# A nanobody interface on a phage MerR-type helix-turn-helix protein

A glutamate on one helix is the lone acidic residue in a site otherwise marked by arginines, lysines and aromatic rings. The site belongs to the target, an HTH merR-type domain-containing protein from an unclassified Caudoviricetes phage, and the binder is a 125-residue nanobody. All structures and binding outcomes here are computational predictions, untested by experiment.

Target sequence, possibly a single domain: MLKDNINYLRIGEVAKRIDKTTQTIKSWYGWAEFTGDKEIQSGLPTIYRFDKRGTRYFKESDIPQLEKWYNKYISYGTMSNYLKAKKK

Starting nanobody: EVQLVESGGGLVEAGGSLRLSCVASGLDFEDISMAWFRQVPGQEREFVSHIAWVFSITYYADSVKGRFTISRDNAKNAMYLQMNELKPDDTAVYYCAAEFSVFPSVRIPEEYDFWGQGTQVTVSS

This is the structural model for those sequences.
């Protein structure tokens, strides 16, 4: 979807771009929520909506931010280890 | 136009079960987080349960944990609350609510953008 010359993507389009499933991307947001950690949460791209229907959109230019995020927290097996290190 | 419609309330004896439904319209349902709240007259709305747009995440109030189960069916635009082992203290008007926050404070009524009109649940002893 183009708006003001910015391309906005649905989660399925984002998933295809990074070779993941929509469920996988949702799980990253779910994990960030579970941690309660503001640094982890702020590292994820903003999610946009444009009407009362609440349909979620991702800015195409934010895909590198999403990839950087999962490399930092996910690709090192870090999700479980990070939680253990925090020890509440 | 956004509408949330609860159903399934009624009168039940202690130890019984009920299943509440909330049907949503005017929303992109799979993108919406939803919750159940309940209210006794003269008191604040009390958090019962939340199911996130990330449907692997659910939250429960301690008072209902193990007895109530929240679920959703995105194909039917519906959220459910299965209530087992009901107690007189569960007597209240039950409201469904919807919100769009990415990282919500799930227990805070003011975080919710849309509300249903409520369905009465009465548990007799």
């Amino acid at each position: 979807m183009l708006k003001d010359n910015i391309n906005y993507l649905r989660i399925g389009e984002v998933a295809k771009r990074i070779d993941k499933t929509t469920q996988t991307i949702k799980s990253w947001y779910g994990w960030a929520e579970f941690t309660g950690d503001k640094e982890i949460q702020s590292g994820l791209p903003t999610i946009y909506r444009f009407d009362k229907r609440g349909t979620r959109y991702f800015k195409e230019s934010d895909i590198p931010q999403l990839e950087k995020w999962y490399n930092k927290y996910i690709s090192y097996g870090t999700m479980s280890n990070y939680l253990k290190a925090k020890k509440k | 136009e956004v509408q949330l419609v609860e159903s399934g309330g009624g009168l039940v004896e202690a130890g019984g079960s009920l299943r509440l439904s909330c049907v949503a319209s005017g929303l992109d349902f799979e993108d919406i987080s939803m919750a159940w709240f309940r209210q006794v007259p003269g008191q604040e709305r009390e958090f019962v349960s939340h199911i996130a747009w990330v449907f692997s995440i659910t939250y429960y109030a301690d008072s209902v944990k193990g007895r109530f189960t929240i679920s959703r069916d995105n194909a039917k635009n519906a959220m459910y609350l299965q209530m087992n082992e009901l107690k007189p203290d569960d007597t209240a008007v039950y409201y469904c609510a919807a919100e769009f926050s990415v990282f919500p404070s799930v227990r805070i009524p003011e975080e919710y953008d849309f509300w249903g009109q409520g369905t009465q649940v009465t548990v007799s002893s």

Numbering is sequential along each chain and follows no antibody scheme. Each round applies script-chosen edits to the incumbent, the best design so far.

At the start, binder Asp28 and Asp31 in CDR1 form salt bridges with target Arg10. In CDR2, Trp53 lies against target Lys26, Tyr29, Ile47 and Arg56. In CDR3, Phe100 meets the target loop around Arg49, while Val102 and Phe103 rest against target Tyr29.

## The helix face and the basic loop

Round 1. Ile32→Tyr + Phe55→Val + Ile57→Tyr + Glu99→Thr is predicted to be favorable and becomes the incumbent. In CDR1, Ile32 only grazes target Arg53, whereas the tyrosine lies along Arg53 and Gly54 and hydrogen-bonds to Arg49 and the Lys52 backbone. In CDR2, Tyr57 extends the contact with target Gly30 to Trp31 and Phe34. Val55 gives up marginal contacts, and position 99 has no steady partner before or after. The tyrosines plausibly help by covering more surface, but no edit is isolated.

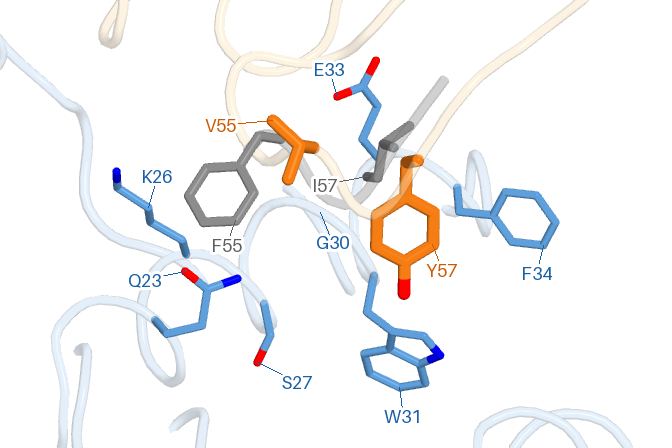
Ile57→Tyr and Phe55→Val near target Lys26, Gly30, Trp31 and Phe34, with old side chains gray, new ones orange and target residues blue. In every panel, a dashed line is a polar contact in that particular model; the text follows the consensus of the predictions, so the two can differ.

Round 2. When Phe103→His is introduced, the modelled complex is far weaker, and the incumbent stands. The phenylalanine sits against target Tyr29, Ala32, Glu33 and Gln41, but the variant cannot be placed reliably. A smaller, more polar ring seems a poor fit for this patch.

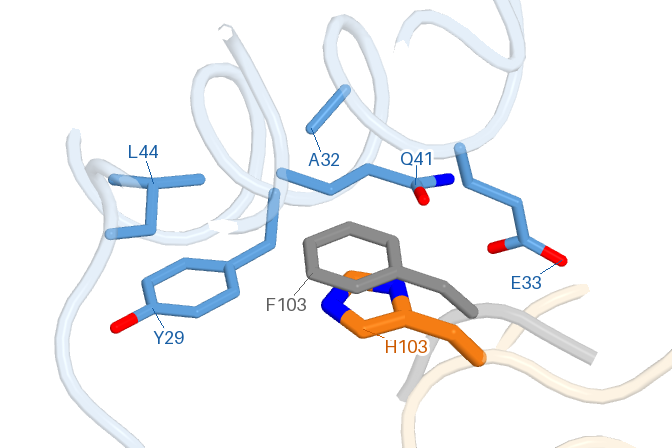
Phe103→His beside target Tyr29, Ala32, Glu33 and Gln41.

Round 3. The binder bearing Leu27→Ile + Val106→His outperforms the incumbent in prediction and replaces it. In CDR3, Val106 only brushes target Glu33, while histidine hydrogen-bonds to it. In CDR1, Ile27 trades leucine's firm contact with target Arg53 for light touches on Lys52 and Arg53, and binder Phe114 settles against Lys52. Either new interaction could contribute.

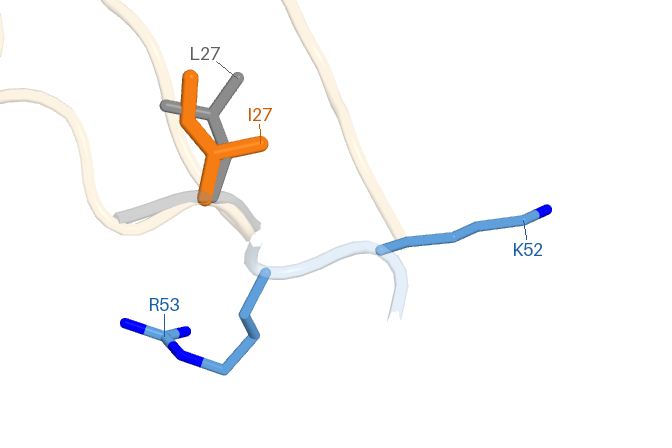
Leu27→Ile beside target Lys52 and Arg53.

Round 4. Tyr32→Phe + Val54→Ile + Tyr57→Phe + Pro104→Leu is predicted to reduce affinity and is dropped. Both phenylalanines keep their packing but lose the tyrosines' hydrogen bonds, to target Arg49 and Lys52 at position 32 and to target Trp31 at position 57. Ile54 retains target Lys26 but leaves Gly30. Target Glu33 gains a backbone hydrogen bond from Leu104 and a salt bridge from binder Arg107, while losing His106. The cost cannot be assigned to one edit.

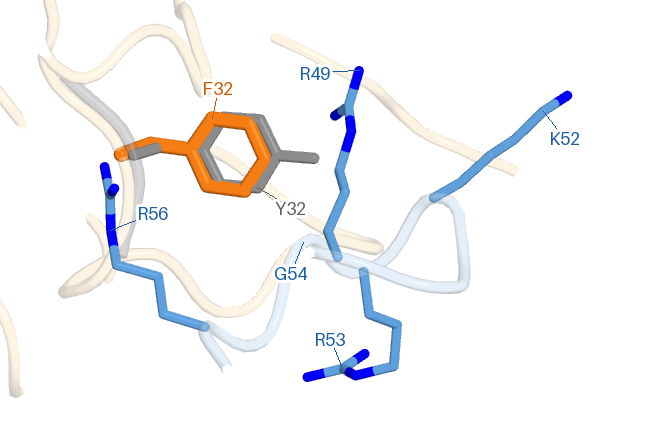
Tyr32→Phe beside target Arg49, Lys52, Arg53 and Gly54.

Round 5. Ile27→Leu + Val54→Asn + Tyr59→Phe + Phe114→Leu gives a predicted affinity loss and is not kept. Asn54, like Ile54, loses target Gly30, and Leu114 no longer holds target Lys52. These lost contacts may outweigh the gains: Leu27 returns to target Arg53, binder Asp28 forms a salt bridge with that arginine, and Phe59 rests on target Phe34.

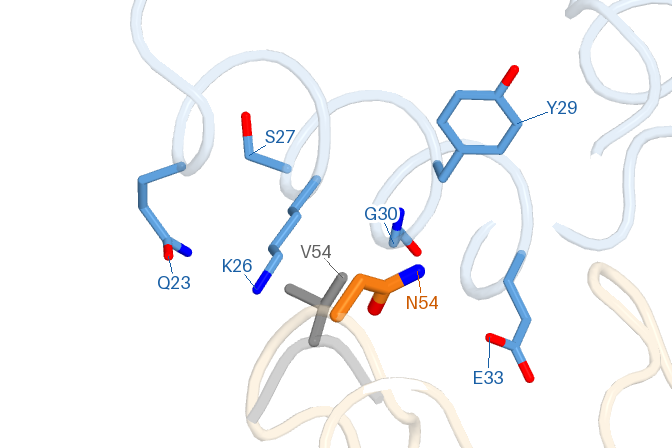
Val54→Asn near target Lys26, Tyr29 and Gly30.

## The arginine cluster and the CDR2 edge

Round 6. Asp31→Gly + Tyr32→Gly is strongly unfavorable in prediction and is discarded. The edits remove both the salt bridge to target Arg10 and the ring lying along target Arg53 and Gly54, and no dependable binding mode emerges. Adjacent glycines may also leave CDR1 too flexible.

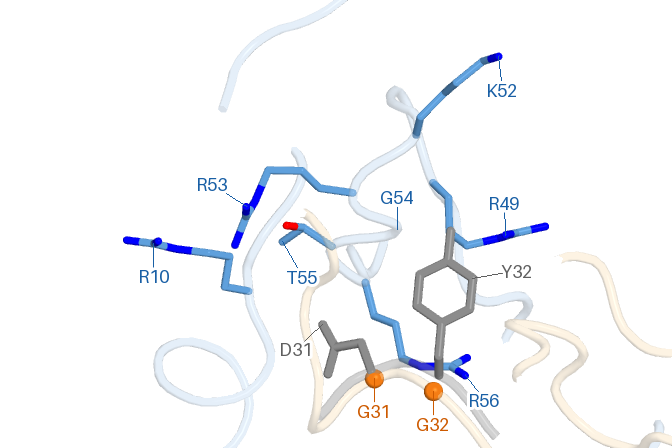
Asp31→Gly + Tyr32→Gly facing target Arg10, Arg49, Arg53 and Arg56.

Round 7. With Tyr57→Phe alone, the modelled complex is essentially no different, so tyrosine stays. The ring still covers target Gly30, Trp31 and Phe34, and binder Tyr59 moves against target Glu33. The lost hydrogen bond to the Trp31 backbone appears dispensable, making this edit an unlikely sole cause of the loss in round 4.

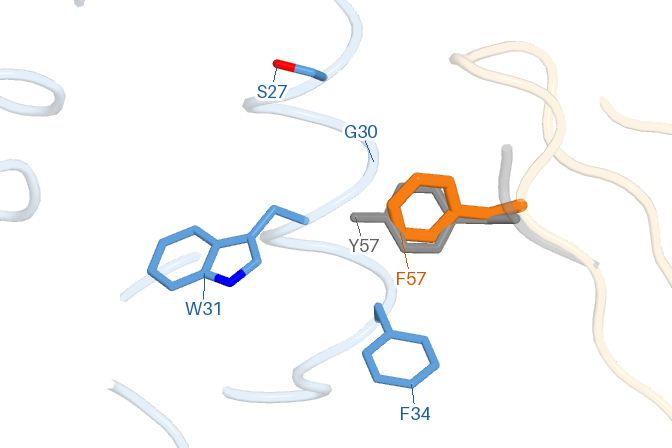
Tyr57→Phe beside target Gly30, Trp31 and Phe34.

Round 8. The binder bearing Asp31→Gly is predicted to outperform the incumbent and takes its place. Glycine keeps the backbone hydrogen bond to target Arg56 but gives up aspartate's other interactions there and the salt bridge to Arg10. Binder Val54 gains target Tyr29, while Tyr57 slips off Trp31. The contacts do not readily explain the improvement. The collapse in round 6 now points to Tyr32→Gly, alone or through the glycine pair.

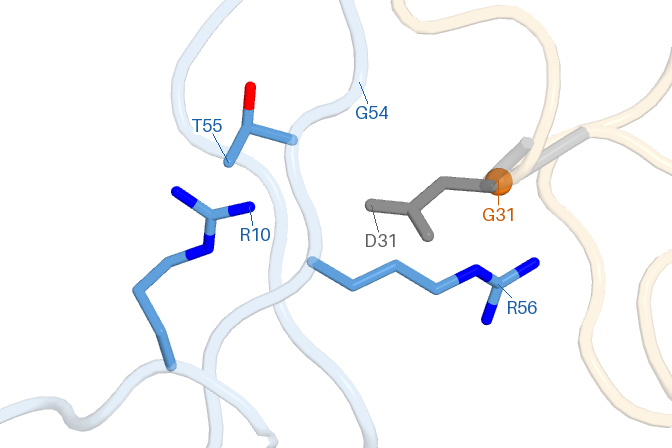
Asp31→Gly near target Arg10, Thr55 and Arg56.

Round 9. Tyr57→Ile is computed to be affinity-neutral and is not adopted. The restored isoleucine keeps target Gly30 and exchanges Phe34 for Glu33, which now hydrogen-bonds to binder Tyr59 instead of His106. Position 57 apparently needs no aromatic ring in this background.

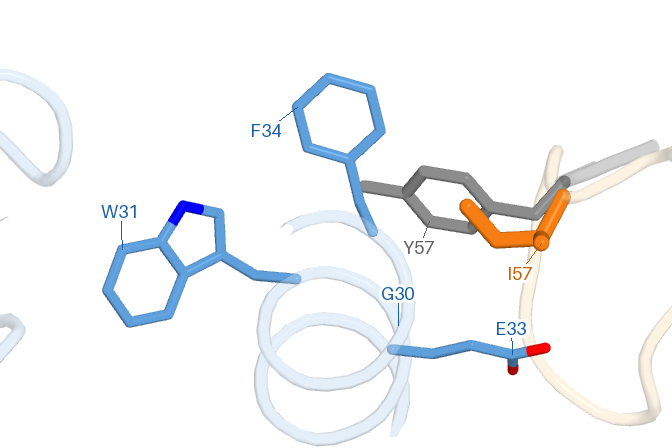
Tyr57→Ile beside target Gly30, Glu33 and Phe34.

## CDR3 and the surface around target Tyr29

Round 10. Phe103→Leu gives a large predicted affinity loss and is rejected. Leucine still meets target Ala32, Glu33 and Gln41 but misses Tyr29. Binder Tyr32 also loses its packing with target Arg53, and His106 its bond to Glu33. Hydrophobicity alone seems insufficient, and the broad, flat ring may help seat the whole binder.

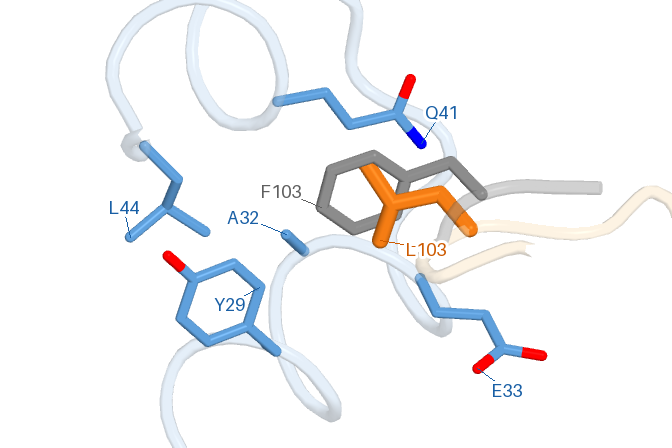
Phe103→Leu among target Tyr29, Ala32, Glu33 and Gln41.

Round 11. Tyr59→Phe has no appreciable predicted effect, and the incumbent is retained. This CDR2 tyrosine only skims target Glu33 and Phe34, whereas phenylalanine lies against both. Binder Tyr57 regains target Trp31 as Val54 loses Tyr29, so the small shifts may cancel.

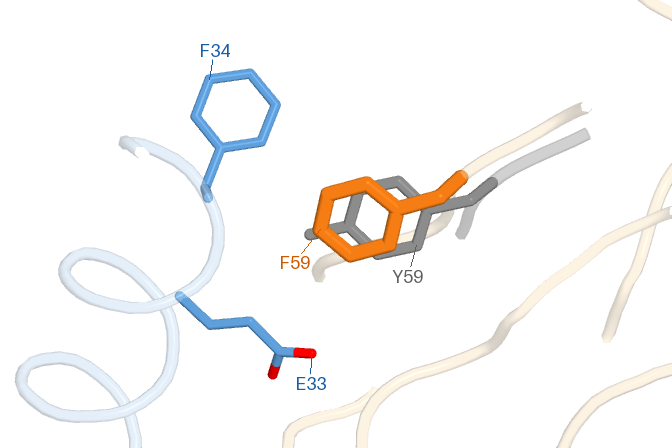
Tyr59→Phe beside target Glu33 and Phe34.

Round 12. When Phe100→Tyr + Val102→Gly is introduced, the modelled complex is much weaker, and neither edit is kept. Tyr100 retains most of the loop contact and hydrogen-bonds to the target Tyr48 backbone, but loses Ile47 and the backbone bond to Arg56. Gly102 abandons valine's contacts with target Tyr29 and Ile47 and merely brushes Glu33. Uncovering this hydrophobic pair is a plausible cause, though the edits are not separated.

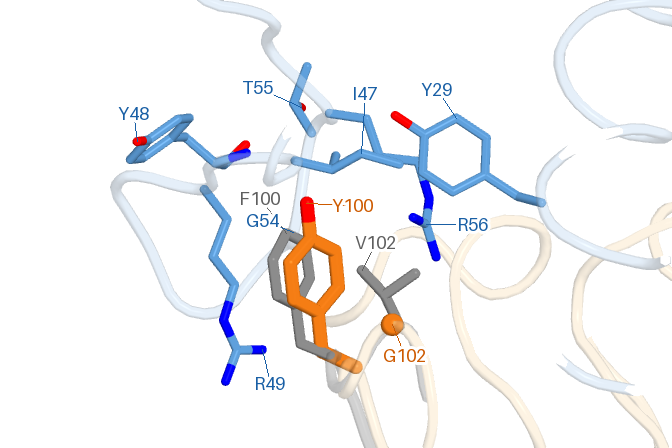
Phe100→Tyr + Val102→Gly near target Tyr29, Ile47, Tyr48 and Arg56.

Round 13. The binder bearing Ile27→Asp + Phe103→Ala falls far below the incumbent in prediction and is set aside. It has no reliable placement on the target. Ile27 has only glancing contacts with target Lys52 and Arg53, so the missing ring at 103 is the likelier cause, in line with the histidine and leucine variants.

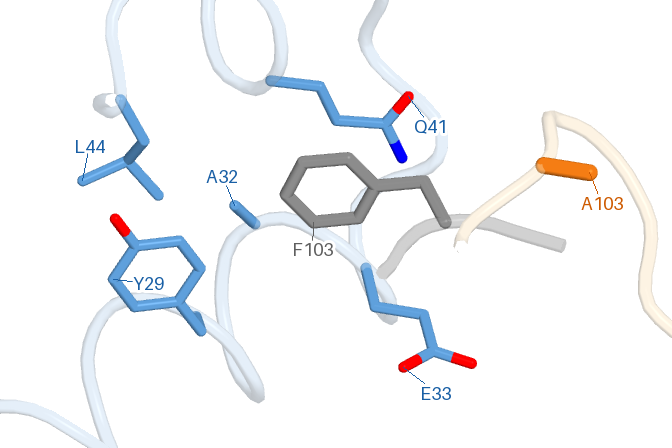
Phe103→Ala, with the variant laid onto the earlier design's pose, near target Tyr29, Ala32, Glu33 and Gln41.

Round 14. Phe103→Ser is predicted to reduce affinity sharply and is dropped. Of the ring's former partners, serine keeps only a faint touch on target Glu33. Neighboring binder Val102 also loses target Tyr29 and Ile47, suggesting that phenylalanine supports the adjoining stretch of CDR3.

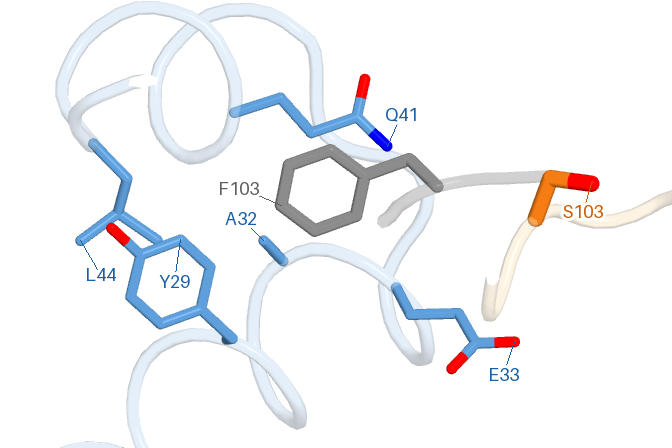
Phe103→Ser near target Tyr29, Ala32, Glu33 and Gln41.

## Target Glu33 and the loop around Gly54

Round 15. Ala52→Ser + Tyr57→Asn gives a predicted affinity gain and becomes the incumbent. In CDR2, Ala52 hardly reaches target Glu33, whereas serine hydrogen-bonds to it. Asn57 replaces ring packing with hydrogen bonds to the same glutamate and the target Gly30 backbone, and binder Tyr59 closes against Glu33. Small neutral donors appear to suit this carboxylate, although the credit belongs to the pair.

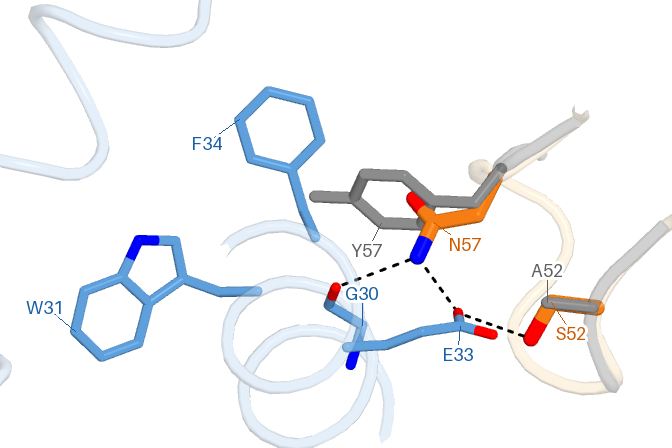
Ala52→Ser + Tyr57→Asn near target Gly30, Glu33 and Phe34.

Round 16. Tyr32→Gln has essentially no predicted effect, so tyrosine remains. Glutamine replaces all of the tyrosine's interactions with a hydrogen bond to the target Gly54 backbone. Binder Val2 reaches target Lys52, and binder Glu30 forms a salt bridge with target Lys26, which may compensate. The tyrosine's particular hydrogen bonds thus seem replaceable.

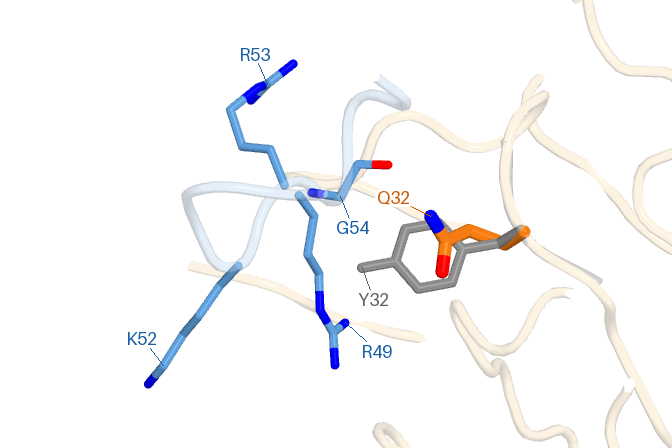
Tyr32→Gln beside target Arg49, Lys52, Arg53 and Gly54.

Round 17. With Phe100→Trp + Ser101→Gln, the modelled complex is about as tight as before, and the incumbent stands. Tryptophan preserves phenylalanine's contacts, including target Ile47 and the backbone bond to Arg56, and adds a hydrogen bond to the Gly54 backbone. Position 101 only grazes Arg56 with either side chain. The loop apparently accommodates a larger ring without rewarding it.

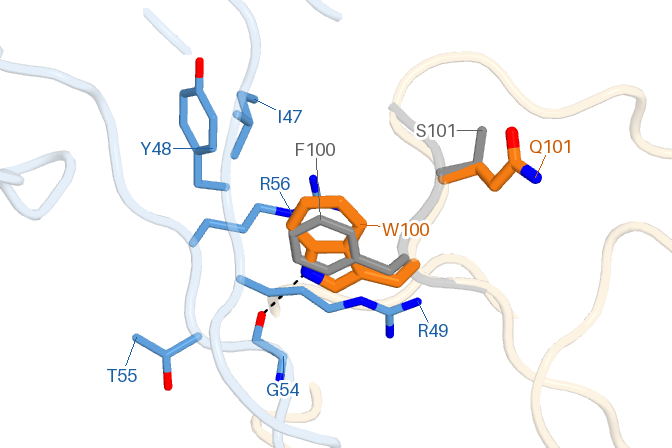
Phe100→Trp + Ser101→Gln near target Ile47, Arg49, Gly54 and Arg56.

## The interface as a whole

The best design is that of round 15. It is predicted to bind far better than the start, with a confidently modelled interface. Relative to the start, it carries Leu27→Ile + Asp31→Gly + Ile32→Tyr + Ala52→Ser + Phe55→Val + Ile57→Asn + Glu99→Thr + Val106→His.

Final sequence: EVQLVESGGGLVEAGGSLRLSCVASGIDFEGYSMAWFRQVPGQEREFVSHISWVVSNTYYADSVKGRFTISRDNAKNAMYLQMNELKPDDTAVYYCAATFSVFPSHRIPEEYDFWGQGTQVTVSS

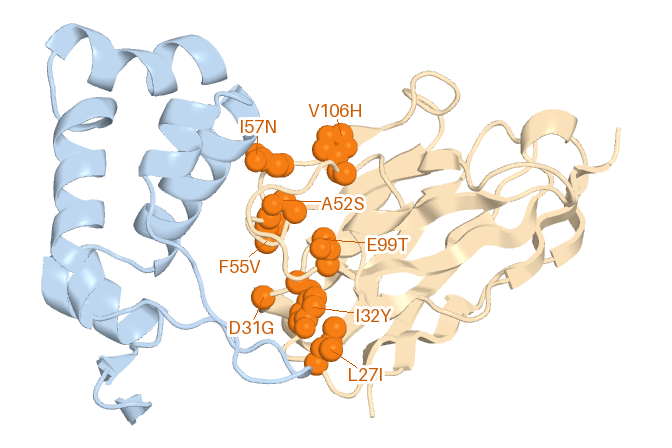
The final complex, with the target pale blue, the binder pale orange and side chains that differ from the start as orange spheres.

The predictions favor a hydrophobic center with polar contacts around it. Binder Phe103, against target Ala32, Glu33 and Gln41, is the clearest requirement. Beside it, Val102, Trp53 and Val54 cover target Tyr29 and nearby Ile47 or Lys26, although Trp53 is never varied. Position 100 suits a large aromatic, phenylalanine or tryptophan, that spans target Ile47 to Arg56 and keeps its backbone hydrogen bond.

Around target Glu33, the predictions favor the small donors Ser52 and Asn57 together, with tyrosine or phenylalanine at 59. Along the basic loop, position 32 accepts tyrosine or glutamine, and Phe114 covers target Lys52. Binder Asp28 and Asp113 pair with target Arg10 and Arg49, but neither is tested, and glycine is preferred to aspartate at 31 despite the lost salt bridge.

The changes to avoid, on these predictions, are a smaller or more polar residue at 103, glycines at both 31 and 32, and glycine at 102 combined with tyrosine at 100. Replacing Val54 or Phe114 also warrants caution, though that evidence comes only from combined edits.